# Tuning a minibinder against thiazole synthase

The binder covered a patch of Clostridioides difficile thiazole synthase where a helix lay beside a stretch rich in loops. Hydrophobic side chains formed the middle, with basic residues and exposed backbone around them.

Target sequence: MDKLVLGGHEFNSRLLVGTGKYGSNNILPEVIKESGSEIITMALRRVDLDNKQENILTYIPKEMTILPNTSGATNAEEAVRIARISRKMGCGDFIKIEVISDTRYLLPDNEETIKATKILADEGFIVLPYMTPDLYAGRRLIEANAAAVMPLGAPIGSNRGLQMKEMIRIMIDELDIPIIVDAGIGKPSQAMEAMEMGADAVLVNTAIASAGDPVQMARAFKLAVEGGREAYIAKTGNVSEFANASSPLTGFLGNL

Starting binder, a helical protein of 63 residues: MSEAEEMILTAIELAEEENDPEWLKFILRFMYARAKRDGNDEAVEFIREKFENYGFDVEELDR

The two are predicted to dock like this:
């Protein structure tokens, strides 16, 4: 069975969803169901919780894996403190590291992210670091015992599609670790594109939450992720056997 | 003291180091919701007591 494996935990879905930007949390149970998602992110150090008067947890099915994030942290020490609190709150061992000191482009700080990852992995966390796509940062995160890496597809909130796709492709090709593309996916075709490239999963929040019909959009993203994964598997299965006789001219010209 | 109560006190101690009452309130509300989901009545009552002791409105726990 084709499973996504994070820190020894198996998942059938390759779509991660979030809790932010919903006008009403009442829609979350149906959105989650139609997304097929098994993993949902939430900010623990609330920086922007529009529905402060409601307990968000009551809208999340018990079987979901909670992926708390360290939103609001500007350095490794702050991220580590947020993560330790999340585990004592009962959120489990999963943690998404977000260390962002940049207020203009909201780009994560890879050096601080690597520091936080090492500390938390040593404390038994299943760490999913949000990072700017960079092959060498990915290698450092593997050395730090990350369970996956989460390269941004484009700066948070830009909705510009997979602007970083060539750097992400390098990471997919070179790193032996799950790749979860996060941020910048504004529509299902972009999620499908990420999966076709060989990403192991995608995280989508705003594109679902702000849609005219979030429930229907969640289903559309589920289908796109499943289709992209299937296309990737079909493409890589017997490509060398299929292409050996039919592609030498293209390869030859490209080398010139 | 139960294991759940020890976890709650530890979370409170860590959160107090941050000196952010609104974050502490969020943490207690979150843990309350989990305790209710788990059917842990002892933890539910413990969290209500702590919430009130910090001067927060206990009706917020059930919203």
């Amino acid at each position: 069975m084709d499973k996504l494996v994070l820190g020894g935990h198996e998942f059938n879905s390759r779509l991660l969803v979030g809790t932010g930007k919903y006008g009403s949390n009442n829609i979350l149970p149906e959105v989650i169901k139609e997304s097929g998602s098994e993993i949902i992110t939430m900010a623990l150090r609330r920086v922007d919780l529009d529905n402060k008067q409601e307990n968000i947890l009551t809208y999340i099915p018990k079987e979901m894996t909670i992926l708390p994030n360290t939103s609001g942290a500007t350095n490794a020490e702050e991220a580590v403190r947020i993560a330790r609190i999340s585990r004592k709150m009962g959120c489990g061992d999963f943690i998404k590291i977000e260390v962002i000191s940049d207020t203009r482009y909201l780009l994560p700080d890879n050096e601080e992210t690597i520091k936080a990852t090492k500390i938390l992995a040593d404390e038994g966390f299943i760490v999913l670091p949000y990072m700017t796509p960079d092959l060498y940062a990915g290698r450092r995160l593997i050395e730090a015992n990350a369970a996956a890496v989460m390269p941004l597809g484009a700066p948070i909130g830009s909705n510009r599609g997979l602007q970083m796709k060539e750097m992400i492709r390098i990471m997919i090709d070179e790193l032996d670790i799950p790749i979860i593309v996060d941020a910048g996916i504004g529509k299902p075709s972009q999620a499908m594109e990420a999966m076709e490239m060989g990403a192991d999963a995608v995280l989508v929040n705003t594109a679902i939450a702000s849609a005219g019909d979030p429930v229907q959009m969640a289903r559309a993203f589920k289908l796109a992720v499943e289709g992209g994964r299937e296309a990737y598997i079909a493409k890589t299965g017997n490509v060398s056997e299929f292409a050996n006789a039919s592609s030498p001219l293209t390869g030859f010209l490209g080398n010139l | 003291m139960s294991e759940a109560e020890e976890m709650i006190l530890t979370a409170i101690e860590l959160a107090e180091e941050e000196n952010d009452p609104e974050w502490l309130k969020f943490i207690l509300r979150f843990m309350y919701a989990r305790a209710k989901r788990d059917g842990n009545d002892e933890a539910v009552e413990f969290i209500r007591e702590k919430f009130e002791n910090y001067g927060f409105d206990v009706e917020e726990l059930d919203r």

All structures and effects here were predicted by a model and, though plausible, remain untested. Each design was made from, and compared with, the best so far, called the parent sequence.

## Design 1

R29E, F30V and M31G, all in binder helix 2, scored far below the parent sequence. Phe30 had rested against the target's Met42, Leu57, Met89 and Cys91, and Met31 against Met89, while Arg29 was peripheral. The variant could not be placed reliably, perhaps because so much hydrophobic surface was gone.

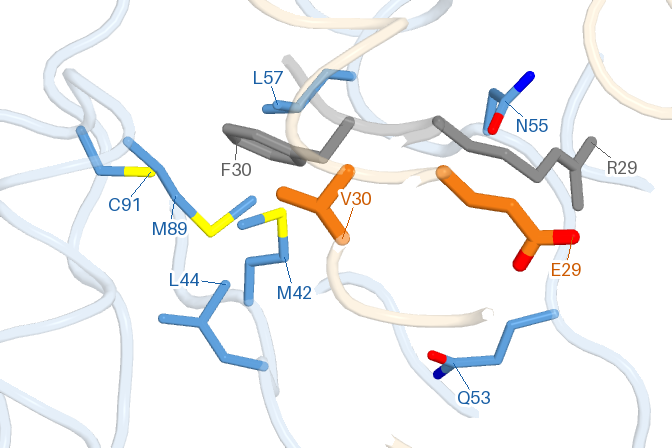
F30V and R29E (old side chains gray, new orange) are shown with target Met42, Asn55, Leu57 and Met89 (blue). Each close-up shows one of several predicted models, with close polar atoms joined by dashes; the description keeps to bonds found in a majority of the models.

## Design 2

L14E, R34L and R37E made a far poorer predicted binder, with no dependable pose. Leu14 in binder helix 1 had covered target Arg84 and Ile85. In helix 2, Arg34 had hydrogen-bonded to the target backbone at Gly90, and Arg37 at Leu57 and Ile60. Leucine and glutamate side chains cannot donate such bonds.

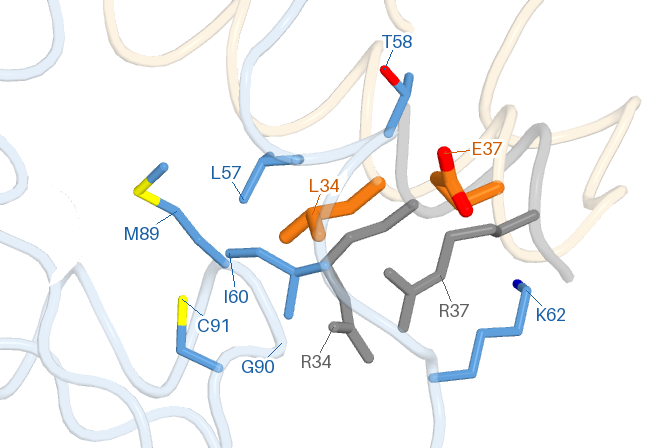
R37E and R34L appear beside target Leu57, Ile60, Lys62 and Gly90.

## Design 3

W23L and I27A, in helix 2, were predicted to boost binding greatly, and both were carried forward. Leu23 kept tryptophan's contacts with target Leu44 and Arg45 but gave up Ile82, Ile85 and a backbone hydrogen bond to Leu44. Ala27 retained target Met89 and lost Ile85.

Meanwhile, binder Ala11, Leu14 and Phe26 reached target Met89, Lys88 and Met42, respectively. The smaller pair may have let the helices settle better, though neither swap was tested alone.

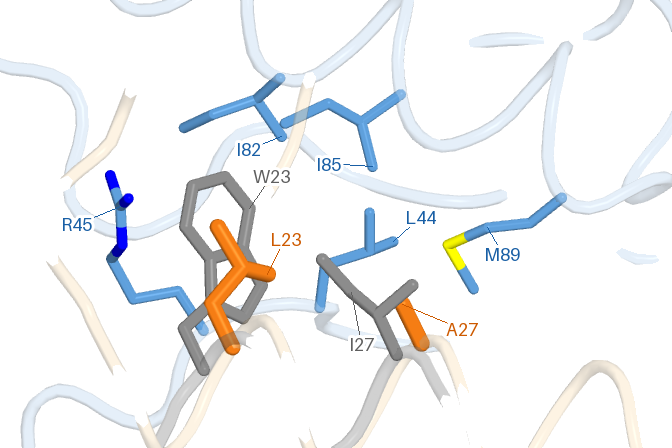
W23L and I27A are drawn with target Leu44, Arg45, Ile85 and Met89.

## Design 4

The predicted effect of R34M and R37E was strongly negative. No credible complex formed in the model. Both binder arginines had lain against target Leu57, and losing the backbone hydrogen bonds of Arg37 plausibly loosened this end of helix 2.

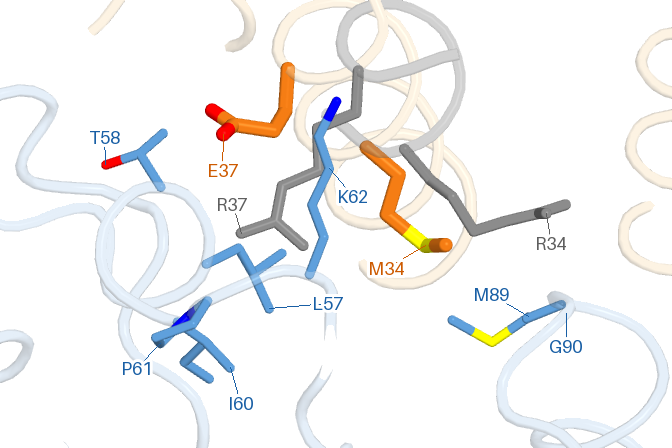
R37E and R34M are shown near target Leu57, Ile60 and Gly90.

## Design 5

With L14V and F30M, the design was far inferior by the score, and its placement was uncertain. Valine may have been too short to cover target Ile85 from helix 1, while methionine lacked the flat ring that had met target Met42, Leu57 and Met89.

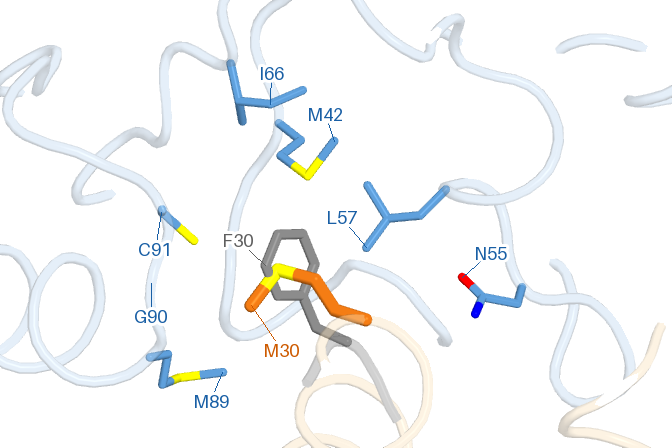
F30M appears among target Met42, Leu57, Met89 and Cys91.

## Design 6

E18D, E22H and R63Q scored far below the parent sequence. Asp18 in helix 1 kept the salt bridges to target Arg45 and Arg81 but no longer lay against Arg81, suggesting that length mattered as well as charge. Binder position 22 lost its backbone hydrogen bond to target Gln53, and the unchanged Arg37 lost its bond to Ile60. The binder's terminal Arg63 had only grazed the surface.

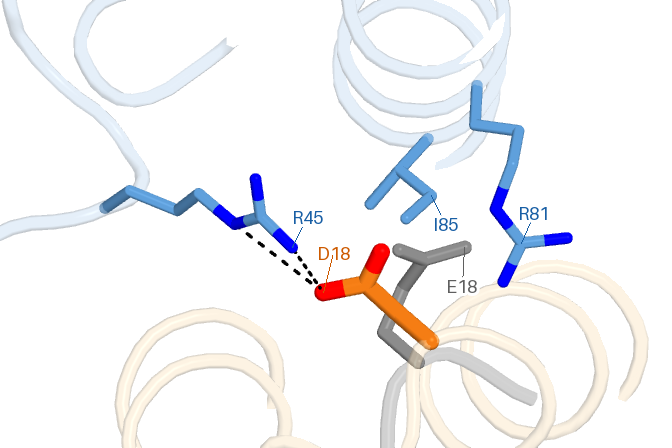
E18D is drawn with target Arg45, Arg81 and Ile85.

## Design 7

M7F and L14F were predicted to diminish binding sharply. Both helix 1 positions had faced target Lys88, with Leu14 also on Arg84 and Ile85. Two rigid rings may have crowded the target helix, but there was no trustworthy pose to confirm it.

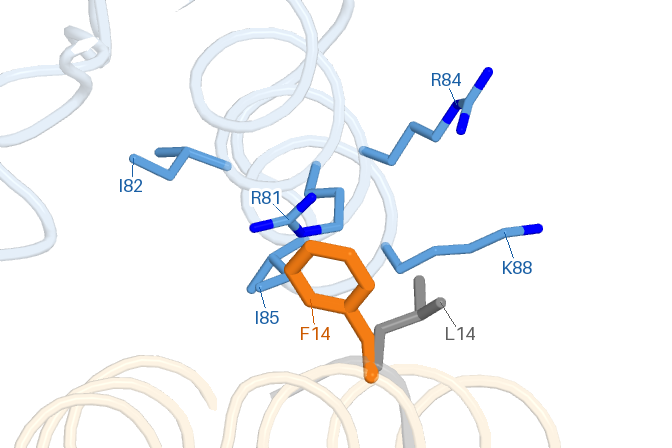
L14F is overlaid on the parent's pose beside target Arg84, Ile85 and Lys88.

## Design 8

E22D, F30Y and R34K, all in helix 2, gave a better predicted binder and became the parent sequence. Tyr30 kept a ring against target Met42, Leu57, Met89 and Cys91, though not Ile66. Lys34 touched target Leu57 and Gly90 as arginine had, and Asp22 lost the backbone bond to target Gln53. These contacts did not clearly explain the gain.

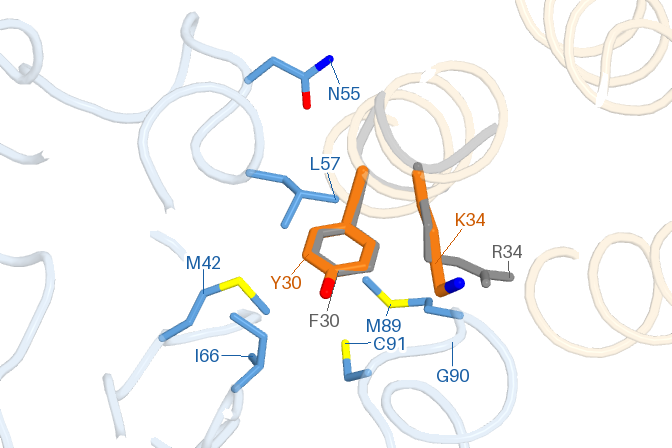
F30Y and R34K are shown with target Met42, Leu57, Met89 and Gly90.

## Design 9

R29K, K50Q and R63Q scored about level with the parent sequence and were not kept. Lys29 in helix 2 preserved the hydrogen bonds to target Gln53 and Asn55, while its packing shifted from Gln53 and Glu54 to Asn55. Binder positions 50 and 63 had little or no contact to lose.

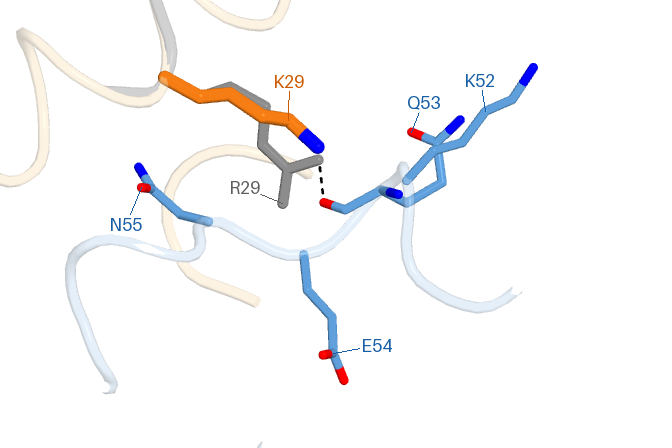
R29K appears beside target Gln53, Glu54 and Asn55.

## Design 10

L14P, A33V and R37S proved far inferior by the score. Val33 added a contact with target Thr58, but Ser37 lost the backbone bonds to target Leu57 and Ile60. Pro14 still touched target Ile85, yet binder residues 7, 10 and 11 all left Lys88, as might happen if proline distorted helix 1.

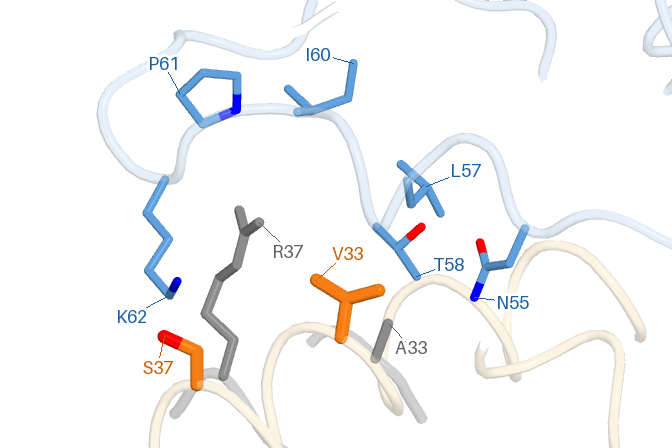
R37S and A33V are drawn with target Leu57, Thr58, Ile60 and Lys62.

## Design 11

Pairing L14Y with E60D produced a much poorer predicted binder. Tyr14 traded target Ile85 for Lys88, and binder Ala11 lost target Met89, so the ring probably fitted badly between the helices. Binder Glu60, in helix 4, had only brushed target Gln53, and aspartate made no lasting contact.

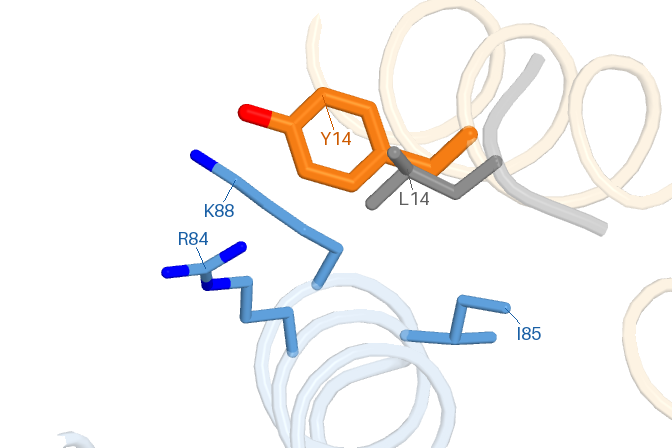
L14Y is shown against target Arg84, Ile85 and Lys88.

## Design 12

For A11M, E18Q, K34R and R37I, the predicted effect was strongly negative. Neutral Gln18 hydrogen-bonded to target Arg81 but gave up the salt bridges, and Ile37 touched target Leu57 without bonding to the backbone. Met11 and Arg34 lost target Met89 and Gly90, respectively. Any of these losses could have contributed.

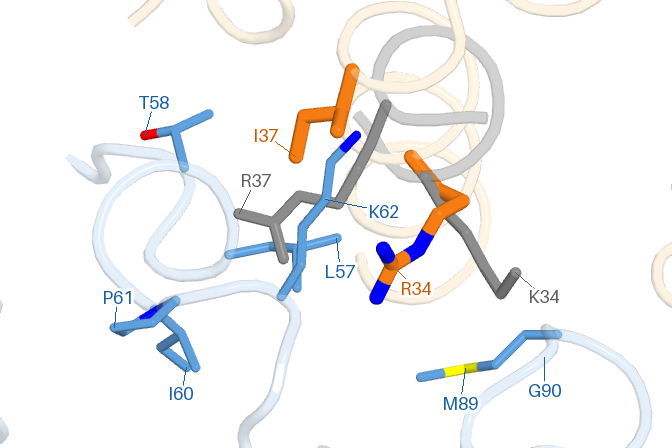
R37I and K34R appear with target Leu57, Ile60, Lys62 and Gly90.

## Design 13

R29K and N53G left predicted binding essentially unchanged, so the parent sequence stayed. Lys29 again held the hydrogen bonds to target Gln53 and Asn55. The binder's own position 53, in helix 3, had no stable contact before or after the swap.

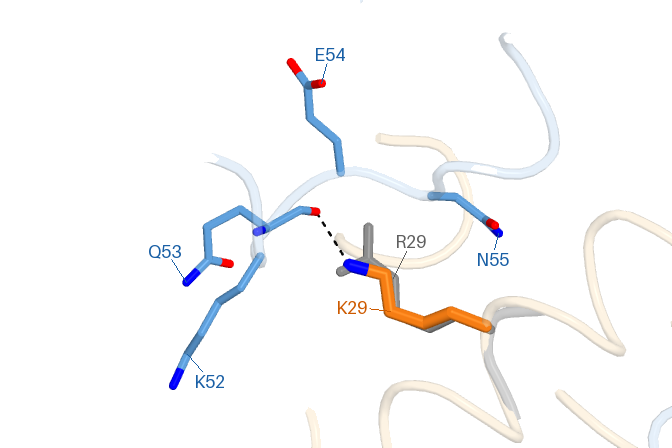
R29K is drawn along target Lys52 through Asn55.

## Design 14

E18Q, K34H and R37Q scored far below the parent sequence and yielded no convincing pose. The swaps removed the charge that had paired with target Arg45 and Arg81, along with the long basic side chains beside target Leu57, probably weakening both edges of the interface.

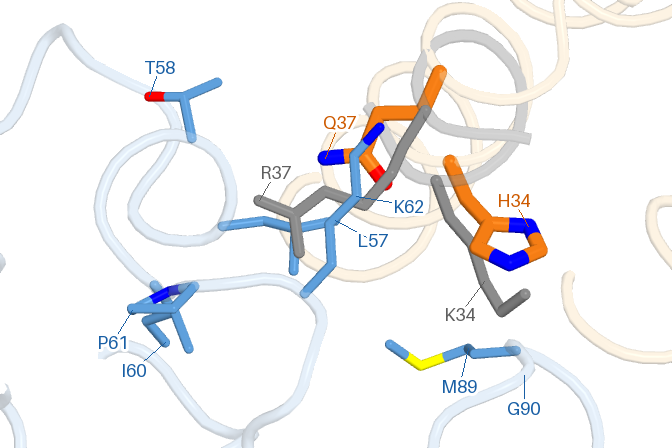
R37Q and K34H are shown near target Leu57, Ile60 and Gly90.

## Design 15

The predicted effect of M7N, L14M and R63N was neutral, and the design was set aside. Asn7 added a hydrogen bond to target Lys88, while the binder's terminal Asn63 stayed marginal. Met14 covered target Arg84 and Ile85 as leucine had, suggesting that a flexible hydrophobic chain of similar size was acceptable.

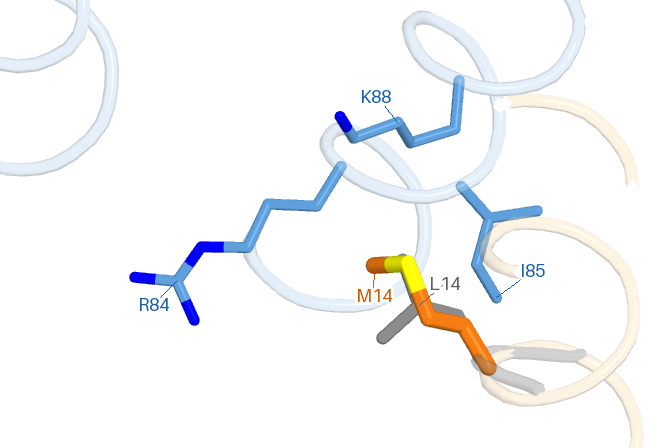
L14M appears beside target Arg84, Ile85 and Lys88.

## Design 16

R29K with V44A was comparable by the score and was not adopted. Lys29 retained its hydrogen bonds to the target loop without arginine's packing, and binder Phe26 gained target Val47. Binder position 44, in helix 3, remained outside the interface.

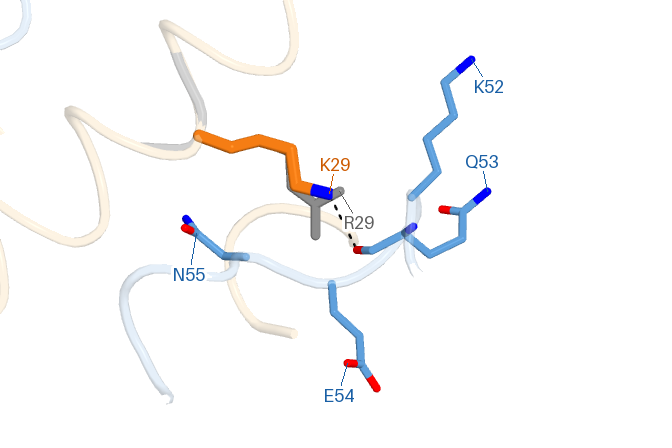
R29K is shown with target Lys52, Gln53, Glu54 and Asn55.

## Design 17

A15S, L23Y, M31F and R37P were predicted to diminish binding severely, leaving no reliable complex to inspect. Tyr23 and Phe31 added bulk where the binder had met target Leu44 and Met89, and Ser15 put a hydroxyl near target Ile85. Pro37 could not supply arginine's hydrogen bonds and may also have disrupted helix 2.

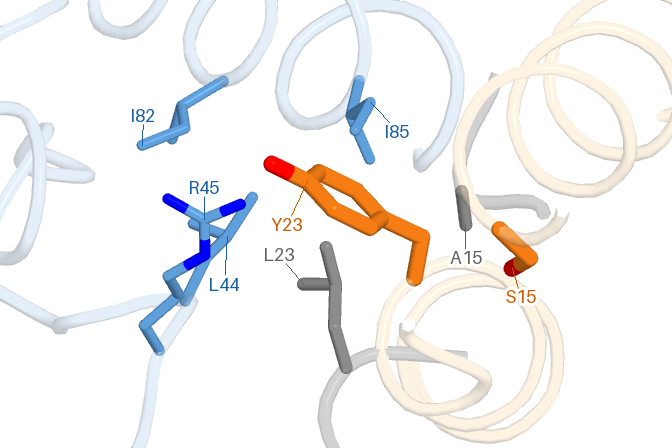
L23Y and A15S are overlaid on the parent's pose with target Leu44, Arg45 and Ile85.

## Design 18

E6R, M7N, R29K and F46L were together superior by the score and were kept. Asn7 gained a hydrogen bond to target Lys88, and binder Ala15 settled against target Ile85. Lys29 rested on target Asn55 without the earlier hydrogen bonds, while binder positions 6 and 46 stayed off the interface. M7N and R29K had each appeared in neutral designs, so the source of the gain was unclear.

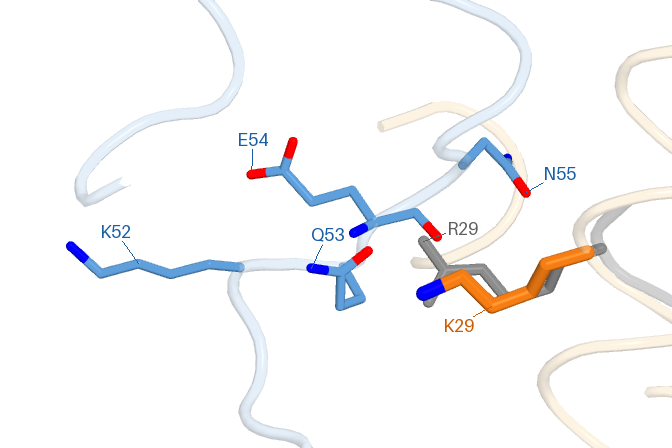
R29K is drawn next to target Gln53, Glu54 and Asn55.

## The resulting binder and its interface

Design 18 was the best overall and a far better predicted binder than the start. It carried E6R, M7N, E22D, W23L, I27A, R29K, F30Y, R34K and F46L.

Final sequence: MSEAERNILTAIELAEEENDPDLLKFALKYMYAKAKRDGNDEAVELIREKFENYGFDVEELDR

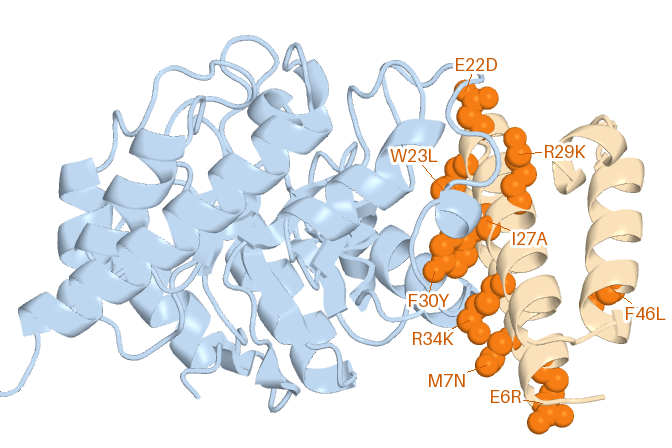
The final complex shows the target in pale blue and the binder in pale orange, with side chains changed from the start as orange spheres.

Because swaps always came in groups, the preferences at single positions are inferences. In the center, the predictions favored aromatic rings at binder positions 26 and 30 over target Met42 and Met89, with the smaller Leu23 and Ala27 alongside. On helix 1, they favored leucine or methionine at 14 against target Arg84 and Ile85.

At the edges, the predictions favored keeping binder Glu18 opposite target Arg45 and Arg81, lysine or arginine at binder position 34, and Arg37 bonded to the target backbone at Leu57 and Ile60. Binder position 7 accepted methionine or asparagine, and 29 accepted arginine or lysine.

The changes to avoid were those found in much poorer predicted binders: replacing Glu18 or Arg37, removing the ring at 30, or putting an aromatic, acidic, shorter or helix-breaking residue at 14.